Reading a nanobody interface on a protein adenylyltransferase

The starting design is a nanobody (VHH) modelled against a protein adenylyltransferase, with its three binding loops, CDR1, CDR2 and CDR3, resting on a largely helical patch. The structures and outcomes described here come from a structural model and, though plausible, have not been tested by experiment.

Target sequence, possibly a single domain of the protein: MEDLKKIIVPVLRRYGVRRAAVFGSFARGEAREDSDLDIIVEFEEGRSLLDLAGLKVELEDVLGRRVDVVTYGSLHPLLRERVLKEEKRIL

Starting nanobody: QVQLVESGGGLVQPGGSLRLSCAASGFPFDIYRMSWVRQAPGEGFEWVSSILRGEPPQDGDSAKGRFTTSRDDAKNTLYLQMSNLQPEDTGVYYCATGLNRKRPGSGRSWGQGTQVTVSS

The predicted pose of the binder on its target:
């Protein structure tokens, strides 16, 4: 987790992310080498869907694995409860 | 602009050694997972190894016990030290970013490759 933060946080800051957490298998300690990385973010004001898409693409290039990036505002209500219960903050 | 340039390939006899280098530029090399991939003539891509900051290298079956992957983040350079080379190690060796080890052809950025030929 600590090494993952050192890799991910610089990328997040370049894309204007002010808050982020992992959820899913990485948050539960169940990740395998082929597991997707699930990240939820909050952007600073003035960021767009292009920033979200760019962030996903760069994180995948950096980590060599699939990354799902969602925002707190775009969560379906049922997913929101699960994410908030299991999330582990990284930024 | 991402650039990856492999070097150090050549012709060696069986049992010989080579050190490959991959010079990188245009991206923050030190936080990227870097991979070596090879392709024998007429074959698909084979994952050789990967290395990510803060973790030991991950080696494919062909590399275990014979190849050592390392990186020098101050020089933006990825290395592959190959020993006890055999004819089946012949191929073009590439460095890549964004590579999923389960899909060796999936890399996002690739170098042009360096030829390794092992022949008596």

Residues are numbered sequentially along each chain, not by an antibody scheme. The binder's Ile31 and Leu52 lie against target Ile7. Binder Tyr32 covers target Asp61 and Val62 and hydrogen bonds to Glu58, while binder Arg33 pairs its backbone with that of Val62. In CDR3, Thr97, Gly98 and Arg108 gather around target Asp61, and Arg101 forms a salt bridge with target Glu33. Each mutant is compared with its parent, the best design up to that point.

What happens on changing binder leucine 99 to isoleucine, in CDR3?

Prediction: The modelled interface improves, and this mutant becomes the parent. Both side chains only graze target Gly64, so the contacts do not explain the gain.

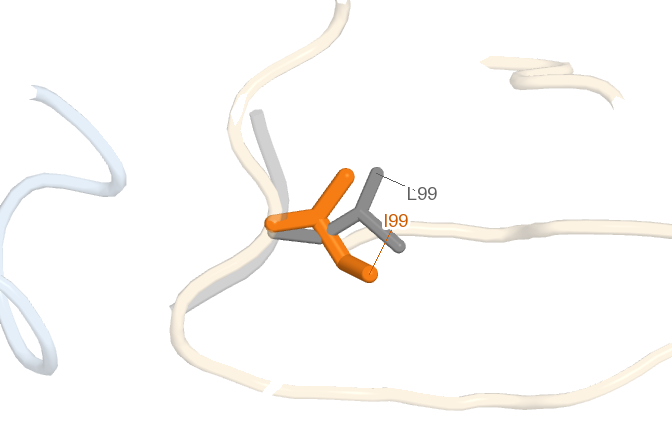
Leucine 99 to isoleucine, with the old side chain gray and the new one orange; target residues, blue in the close-ups, are too distant to appear here. Each close-up shows one of several predicted models, with close polar atoms joined by dashes; some don't hold up in repeat predictions, and the text doesn't count them.

How does the binder fare with arginine 33 to valine, in CDR1?

Prediction: The calculation strongly disfavors it. Besides its backbone bond to target Val62, Arg33 rests against target Leu63 and hydrogen bonds to that residue's backbone. With valine, the model cannot place the binder reliably. A side chain that branches right beside the main chain may disturb the backbone pairing.

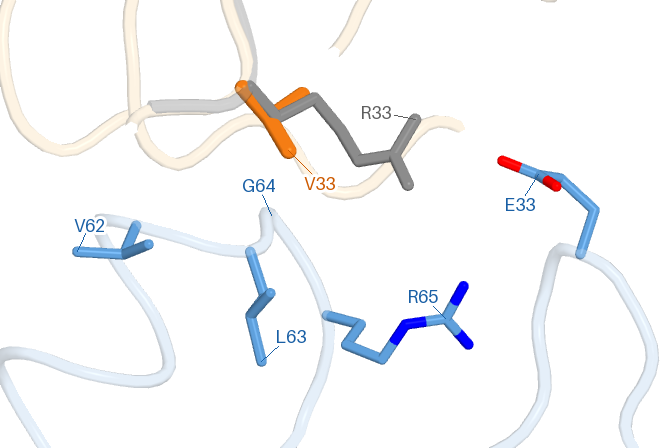
Arginine 33 to valine, overlaid on the parent's pose, with target Glu33, Val62, Leu63, Gly64 and Arg65.

What follows from glycine 98 to aspartate, in the binder's CDR3?

Prediction: This is expected to hurt badly. Gly98 uses its backbone to hydrogen bond with target Asp61, and the mutant has no dependable placement. There is probably little room for a side chain here, and an acidic one may also repel Asp61.

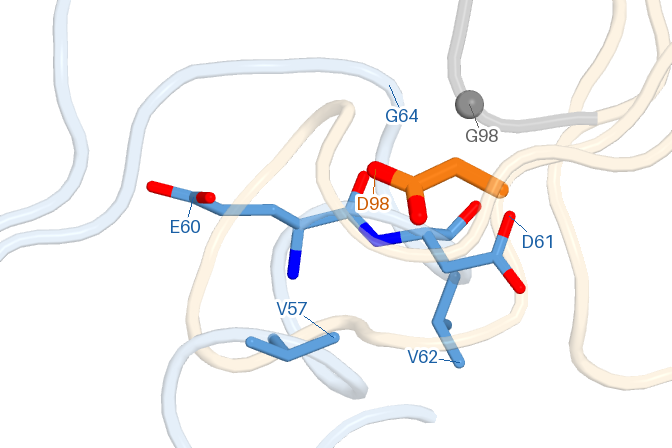
Glycine 98 to aspartate, overlaid on the parent's pose, with target Val57, Glu60, Asp61, Val62 and Gly64.

What is the effect of binder glutamine 58 to glutamate, in CDR2?

Prediction: The calculation is about indifferent, and the parent stays. Glutamine lies against target Glu33, whereas glutamate sets a negative charge near that acidic loop residue. The repulsion seems to cost little, perhaps because water screens it.

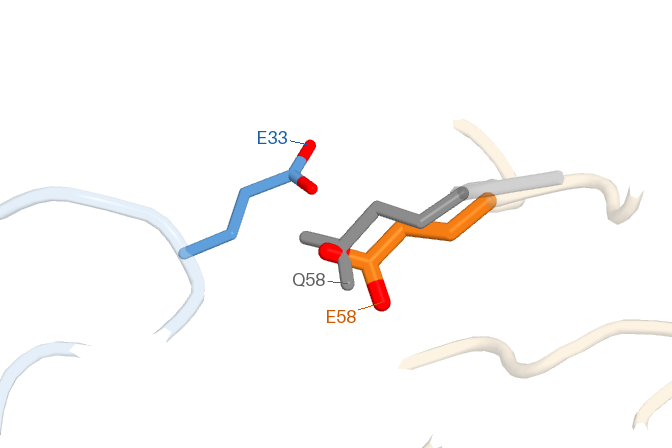
Glutamine 58 to glutamate, beside target Glu33.

What comes of changing binder threonine 97 to glycine, in CDR3?

Prediction: The modelled interface deteriorates sharply. Thr97 hydrogen bonds to target Asp61, and without its side chain the binder's position becomes uncertain. Glycine removes both the hydroxyl and the branched shape that may steady the base of the loop.

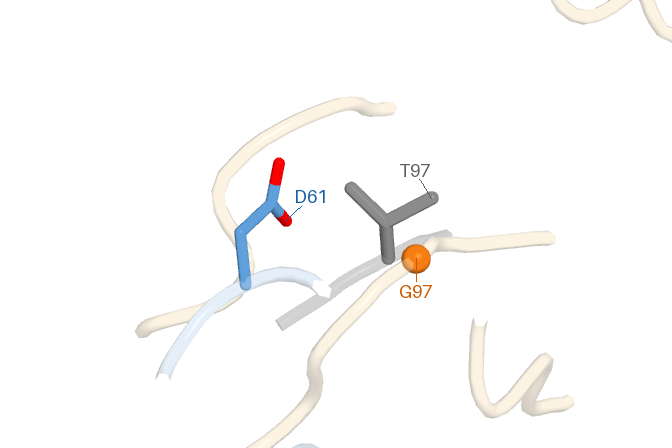
Threonine 97 to glycine, overlaid on the parent's pose, with target Asp61.

And what of binder threonine 97 to serine?

Prediction: This too is heavily disfavored. Serine retains a hydroxyl that could in principle reach target Asp61, yet no trustworthy arrangement emerges. A hydroxyl alone therefore seems insufficient, and threonine's methyl group may orient it or support the loop.

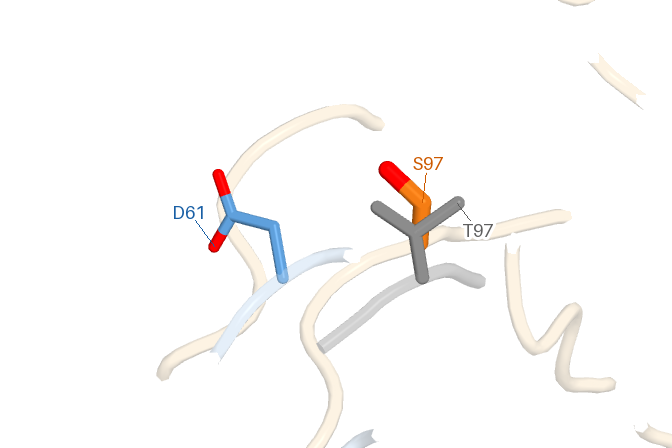
Threonine 97 to serine, beside target Asp61.

How does arginine 53 to glutamine, in the binder's CDR2, compare with the parent?

Prediction: It is expected to hurt. Arginine brushes target Asp3, Lys6 and Ile7, while glutamine keeps only a faint contact with Ile7. A shorter side chain ending in a polar amide plausibly offers less to this hydrophobic spot on the helix.

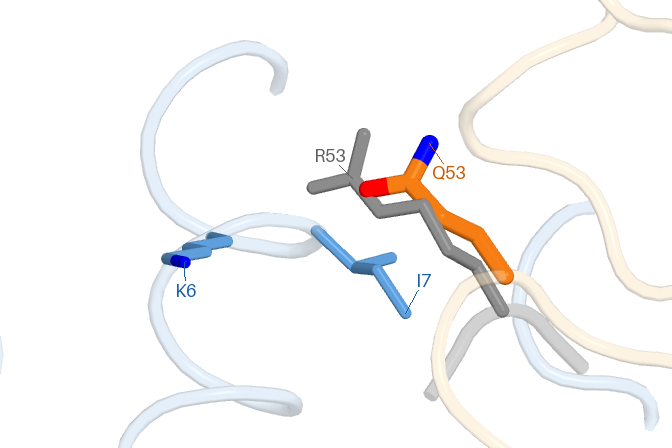
Arginine 53 to glutamine, with target Lys6 and Ile7.

What does binder arginine 108 to asparagine do in CDR3?

Prediction: The mutant fares far worse in the calculation. Arg108 stretches across target Val57 and Asp61, and with asparagine the model finds no convincing way to seat the binder. Asparagine probably lacks the reach, and it also gives up a positive charge near an acidic helix.

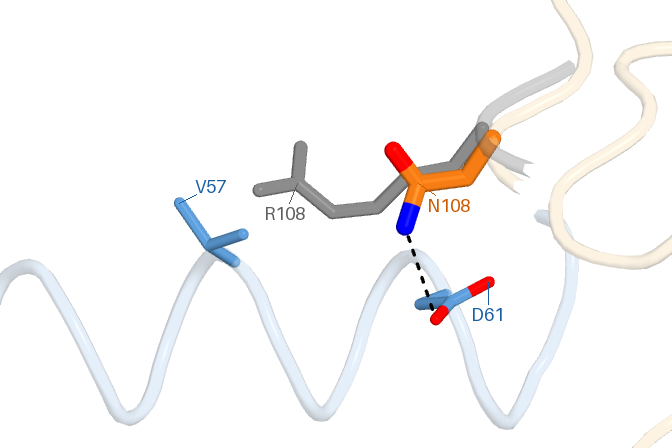
Arginine 108 to asparagine, with target Val57 and Asp61.

What happens with binder leucine 52 to glutamine, in CDR2?

Prediction: The calculation favors it, and Gln52 joins Ile99 in the parent. Glutamine preserves leucine's contact with target Ile7 and adds a hydrogen bond to the backbone of target Val62. Binder Ile31 also comes to rest on Val62. The likely advantage is that glutamine's carbon stem can still pack while its amide satisfies a polar backbone group.

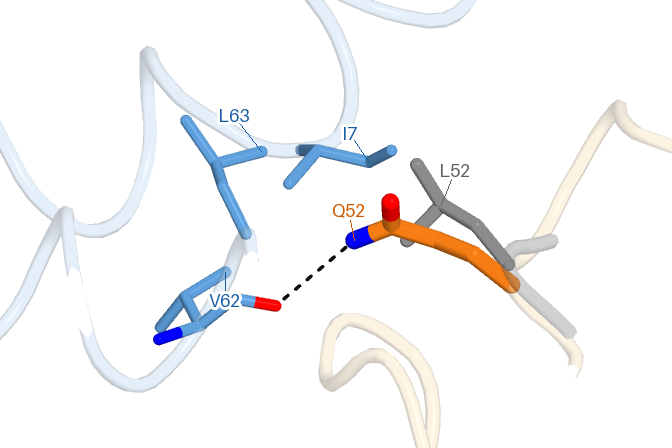
Leucine 52 to glutamine, with target Ile7, Val62 and Leu63.

How does the design respond to tyrosine 32 to methionine, in the binder's CDR1?

Prediction: A large loss is expected. Tyr32 lies over target Asp61 and Val62, whereas the methionine mutant cannot be positioned with confidence. A flexible chain may be a poor substitute for the broad, rigid face of the ring.

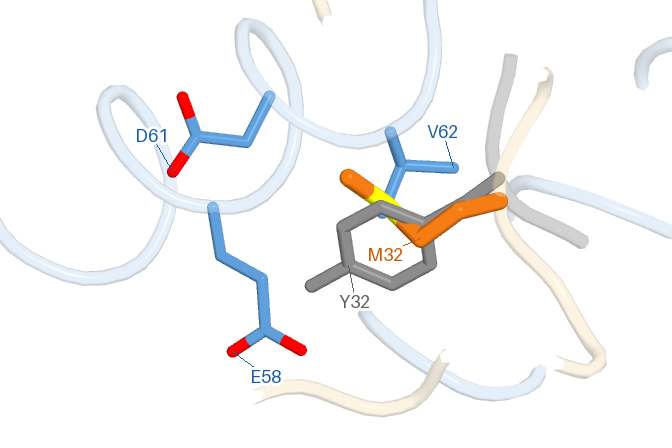
Tyrosine 32 to methionine, with target Glu58, Asp61 and Val62.

What results from binder arginine 33 to tyrosine?

Prediction: The modelled interface deteriorates. Tyrosine keeps the backbone bond to target Val62 and the contact with Leu63, and also reaches Gly64. Elsewhere, binder Tyr32 gains a hydrogen bond to target Glu58, and binder Arg108 a salt bridge to target Asp61. However, binder Thr97 and Gly98 lose their hydrogen bonds to Asp61. The bulky ring may shift the binder enough to trade central bonds for less valuable ones.

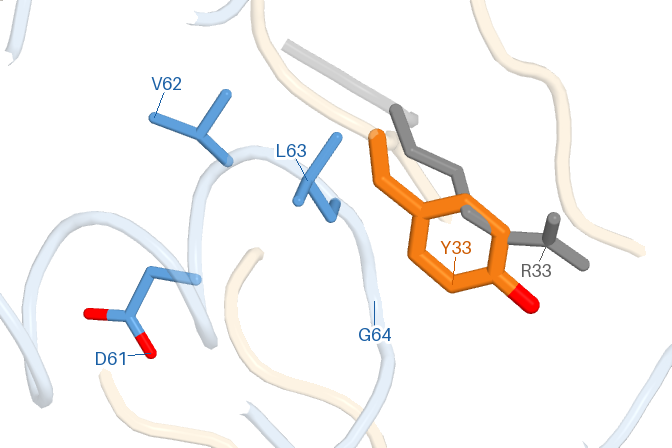
Arginine 33 to tyrosine, with target Asp61, Val62, Leu63 and Gly64.

How about binder arginine 33 to leucine?

Prediction: Little changes overall, so the parent keeps arginine. Leucine maintains the backbone bond to target Val62 and the packing against Leu63. Binder Tyr32 gains a hydrogen bond to target Glu58, while binder Ile31 leaves Val62 and binder Gln58 loses its hydrogen bond and packing with target Glu33. Position 33 apparently needs no charge, and leucine, like arginine, has neither valine's early branch nor tyrosine's ring.

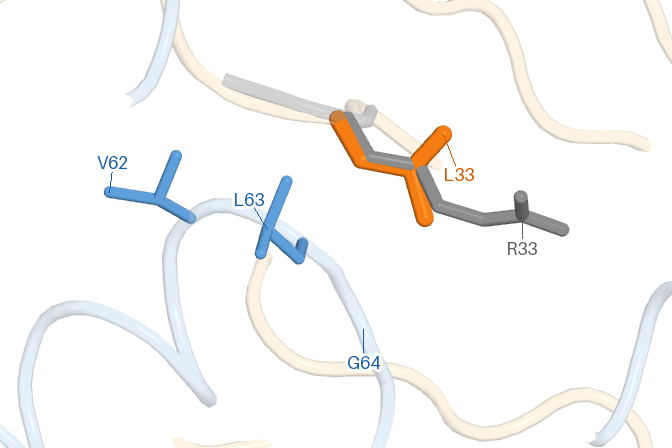
Arginine 33 to leucine, with target Val62, Leu63 and Gly64.

What is the outcome of binder arginine 53 to threonine?

Prediction: It is disfavored by the calculation. In the current parent Arg53 leans on target Ile7, but threonine makes no lasting contact with the target. The neighboring binder Gln52 also loses its hydrogen bond to target Val62. Threonine seems too short to span the gap.

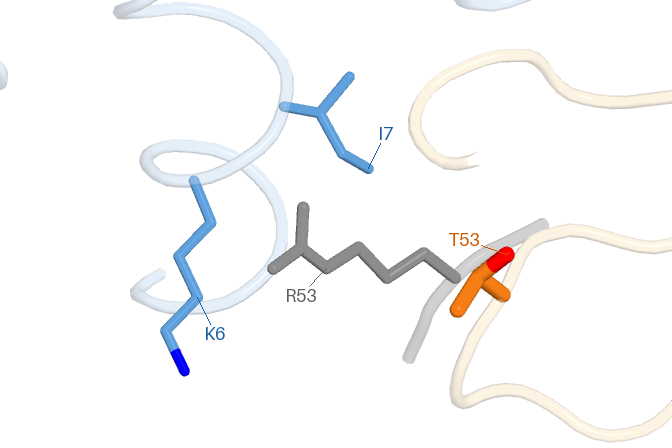
Arginine 53 to threonine, with target Lys6 and Ile7.

And binder arginine 53 to methionine?

Prediction: This mutation is expected to help, and it is carried forward with Gln52 and Ile99. Methionine sits against target Ile7 as arginine does, although binder Gln58 stops packing against target Glu33. No new contact accounts for the gain, but a long, uncharged, hydrophobic side chain may simply suit Ile7 better.

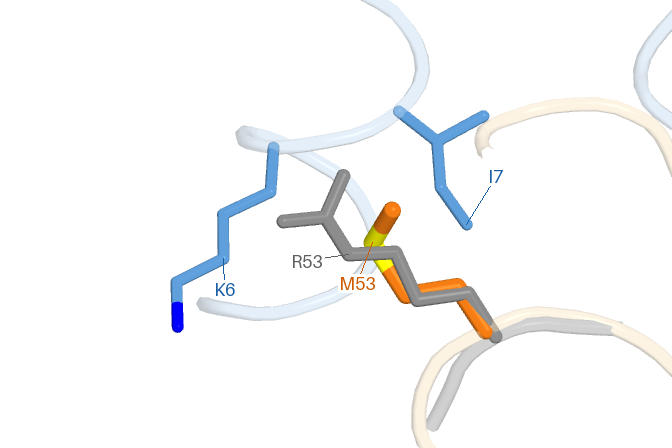
Arginine 53 to methionine, with target Lys6 and Ile7.

What does isoleucine 31 to leucine do in the binder's CDR1?

Prediction: The calculation disfavors the swap. Isoleucine touches both target Ile7 and Val62, whereas leucine meets target Pro10 instead. A salt bridge between binder Lys102 and target Asp34 also disappears. Since the two side chains are isomers, shape is the likely cause, with isoleucine better able to bridge the two helices.

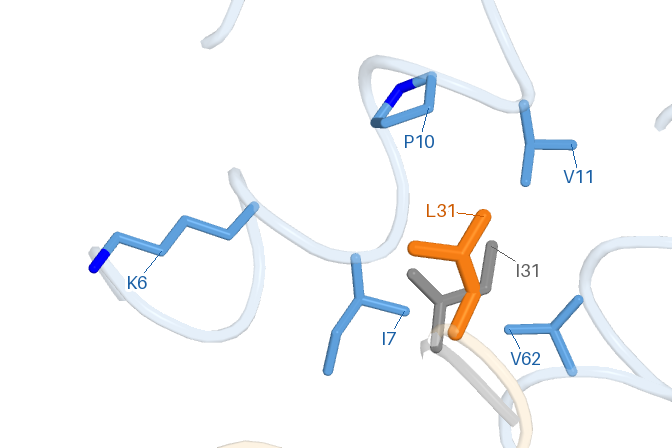
Isoleucine 31 to leucine, with target Lys6, Ile7, Pro10, Val11 and Val62.

How does binder glycine 98 to methionine turn out?

Prediction: The modelled interface deteriorates severely. The parent's Gly98 backbone bonds to target Asp61, but the mutant has no reliable position on the target. Because neutral methionine shares aspartate's fate, crowding or a need for glycine's backbone freedom is a better explanation than charge.

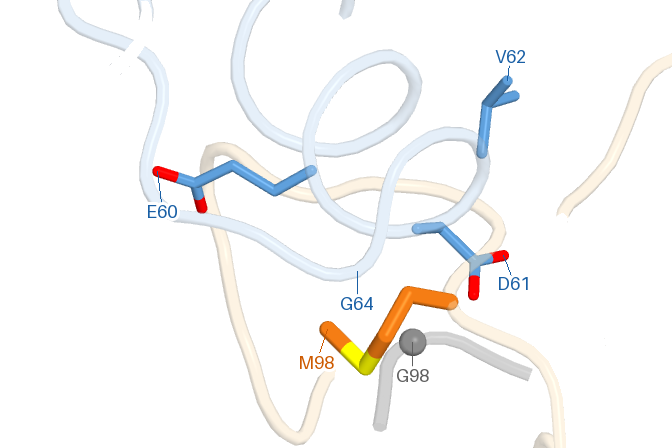
Glycine 98 to methionine, overlaid on the parent's pose, with target Glu60, Asp61, Val62 and Gly64.

What follows from binder arginine 101 to serine, in CDR3?

Prediction: The effect is roughly neutral, and the parent is retained. Arginine packs and forms a salt bridge with target Glu33, while serine has no persistent contact. The bridge apparently adds little, as is common for charge pairs exposed to water.

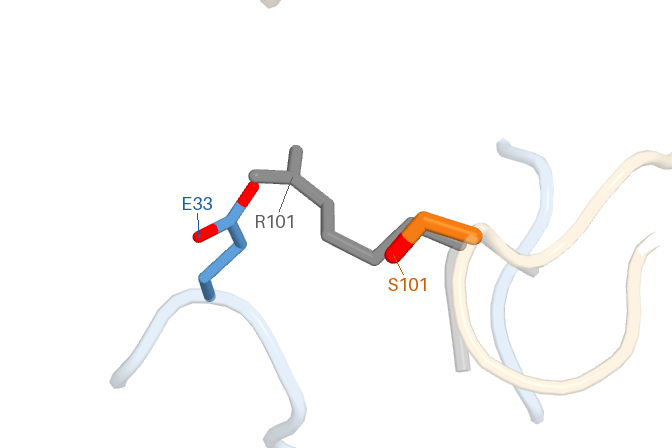
Arginine 101 to serine, beside target Glu33.

The best design overall combines leucine 52 to glutamine, arginine 53 to methionine and leucine 99 to isoleucine. The calculation favors it over the starting design by a wide margin and models its interface with confidence.

Final nanobody: QVQLVESGGGLVQPGGSLRLSCAASGFPFDIYRMSWVRQAPGEGFEWVSSIQMGEPPQDGDSAKGRFTTSRDDAKNTLYLQMSNLQPEDTGVYYCATGINRKRPGSGRSWGQGTQVTVSS

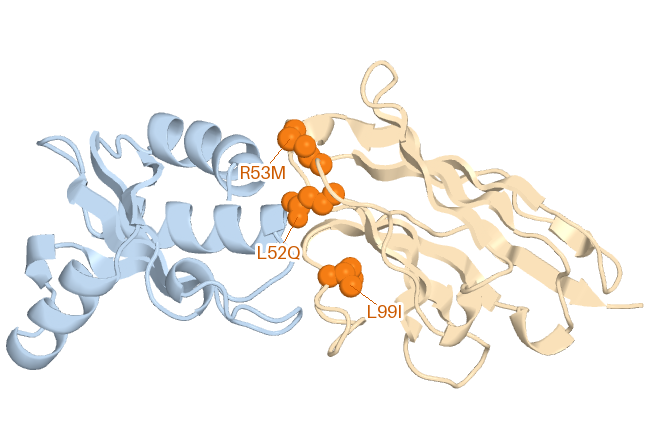
The whole final complex, with the target pale blue, the binder pale orange and the side chains that differ from the start as orange spheres.

The predictions favor a binder that fits closely around target Asp61, Val62 and Leu63. On the binder, that means threonine at 97 and glycine at 98 for hydrogen bonding to Asp61, a tyrosine ring at 32, and the long reach of arginine at 108. Every replacement tried at these positions is strongly disfavored, even serine for threonine. Binder position 33 pairs its backbone with Val62 and covers Leu63, which arginine and leucine do about equally well, while tyrosine and especially valine are best avoided.

Around target Ile7, the predictions favor isoleucine over leucine at binder position 31, a glutamine at 52 that can both pack and hydrogen bond, and a long hydrophobic methionine at 53 over shorter polar residues. Isoleucine is preferred at 99 for reasons the contacts leave open. Charge near target Glu33, from binder positions 58 and 101, appears to matter little. Above all, the predictions argue against gaining extra contacts at the expense of the hydrogen bonds to Asp61.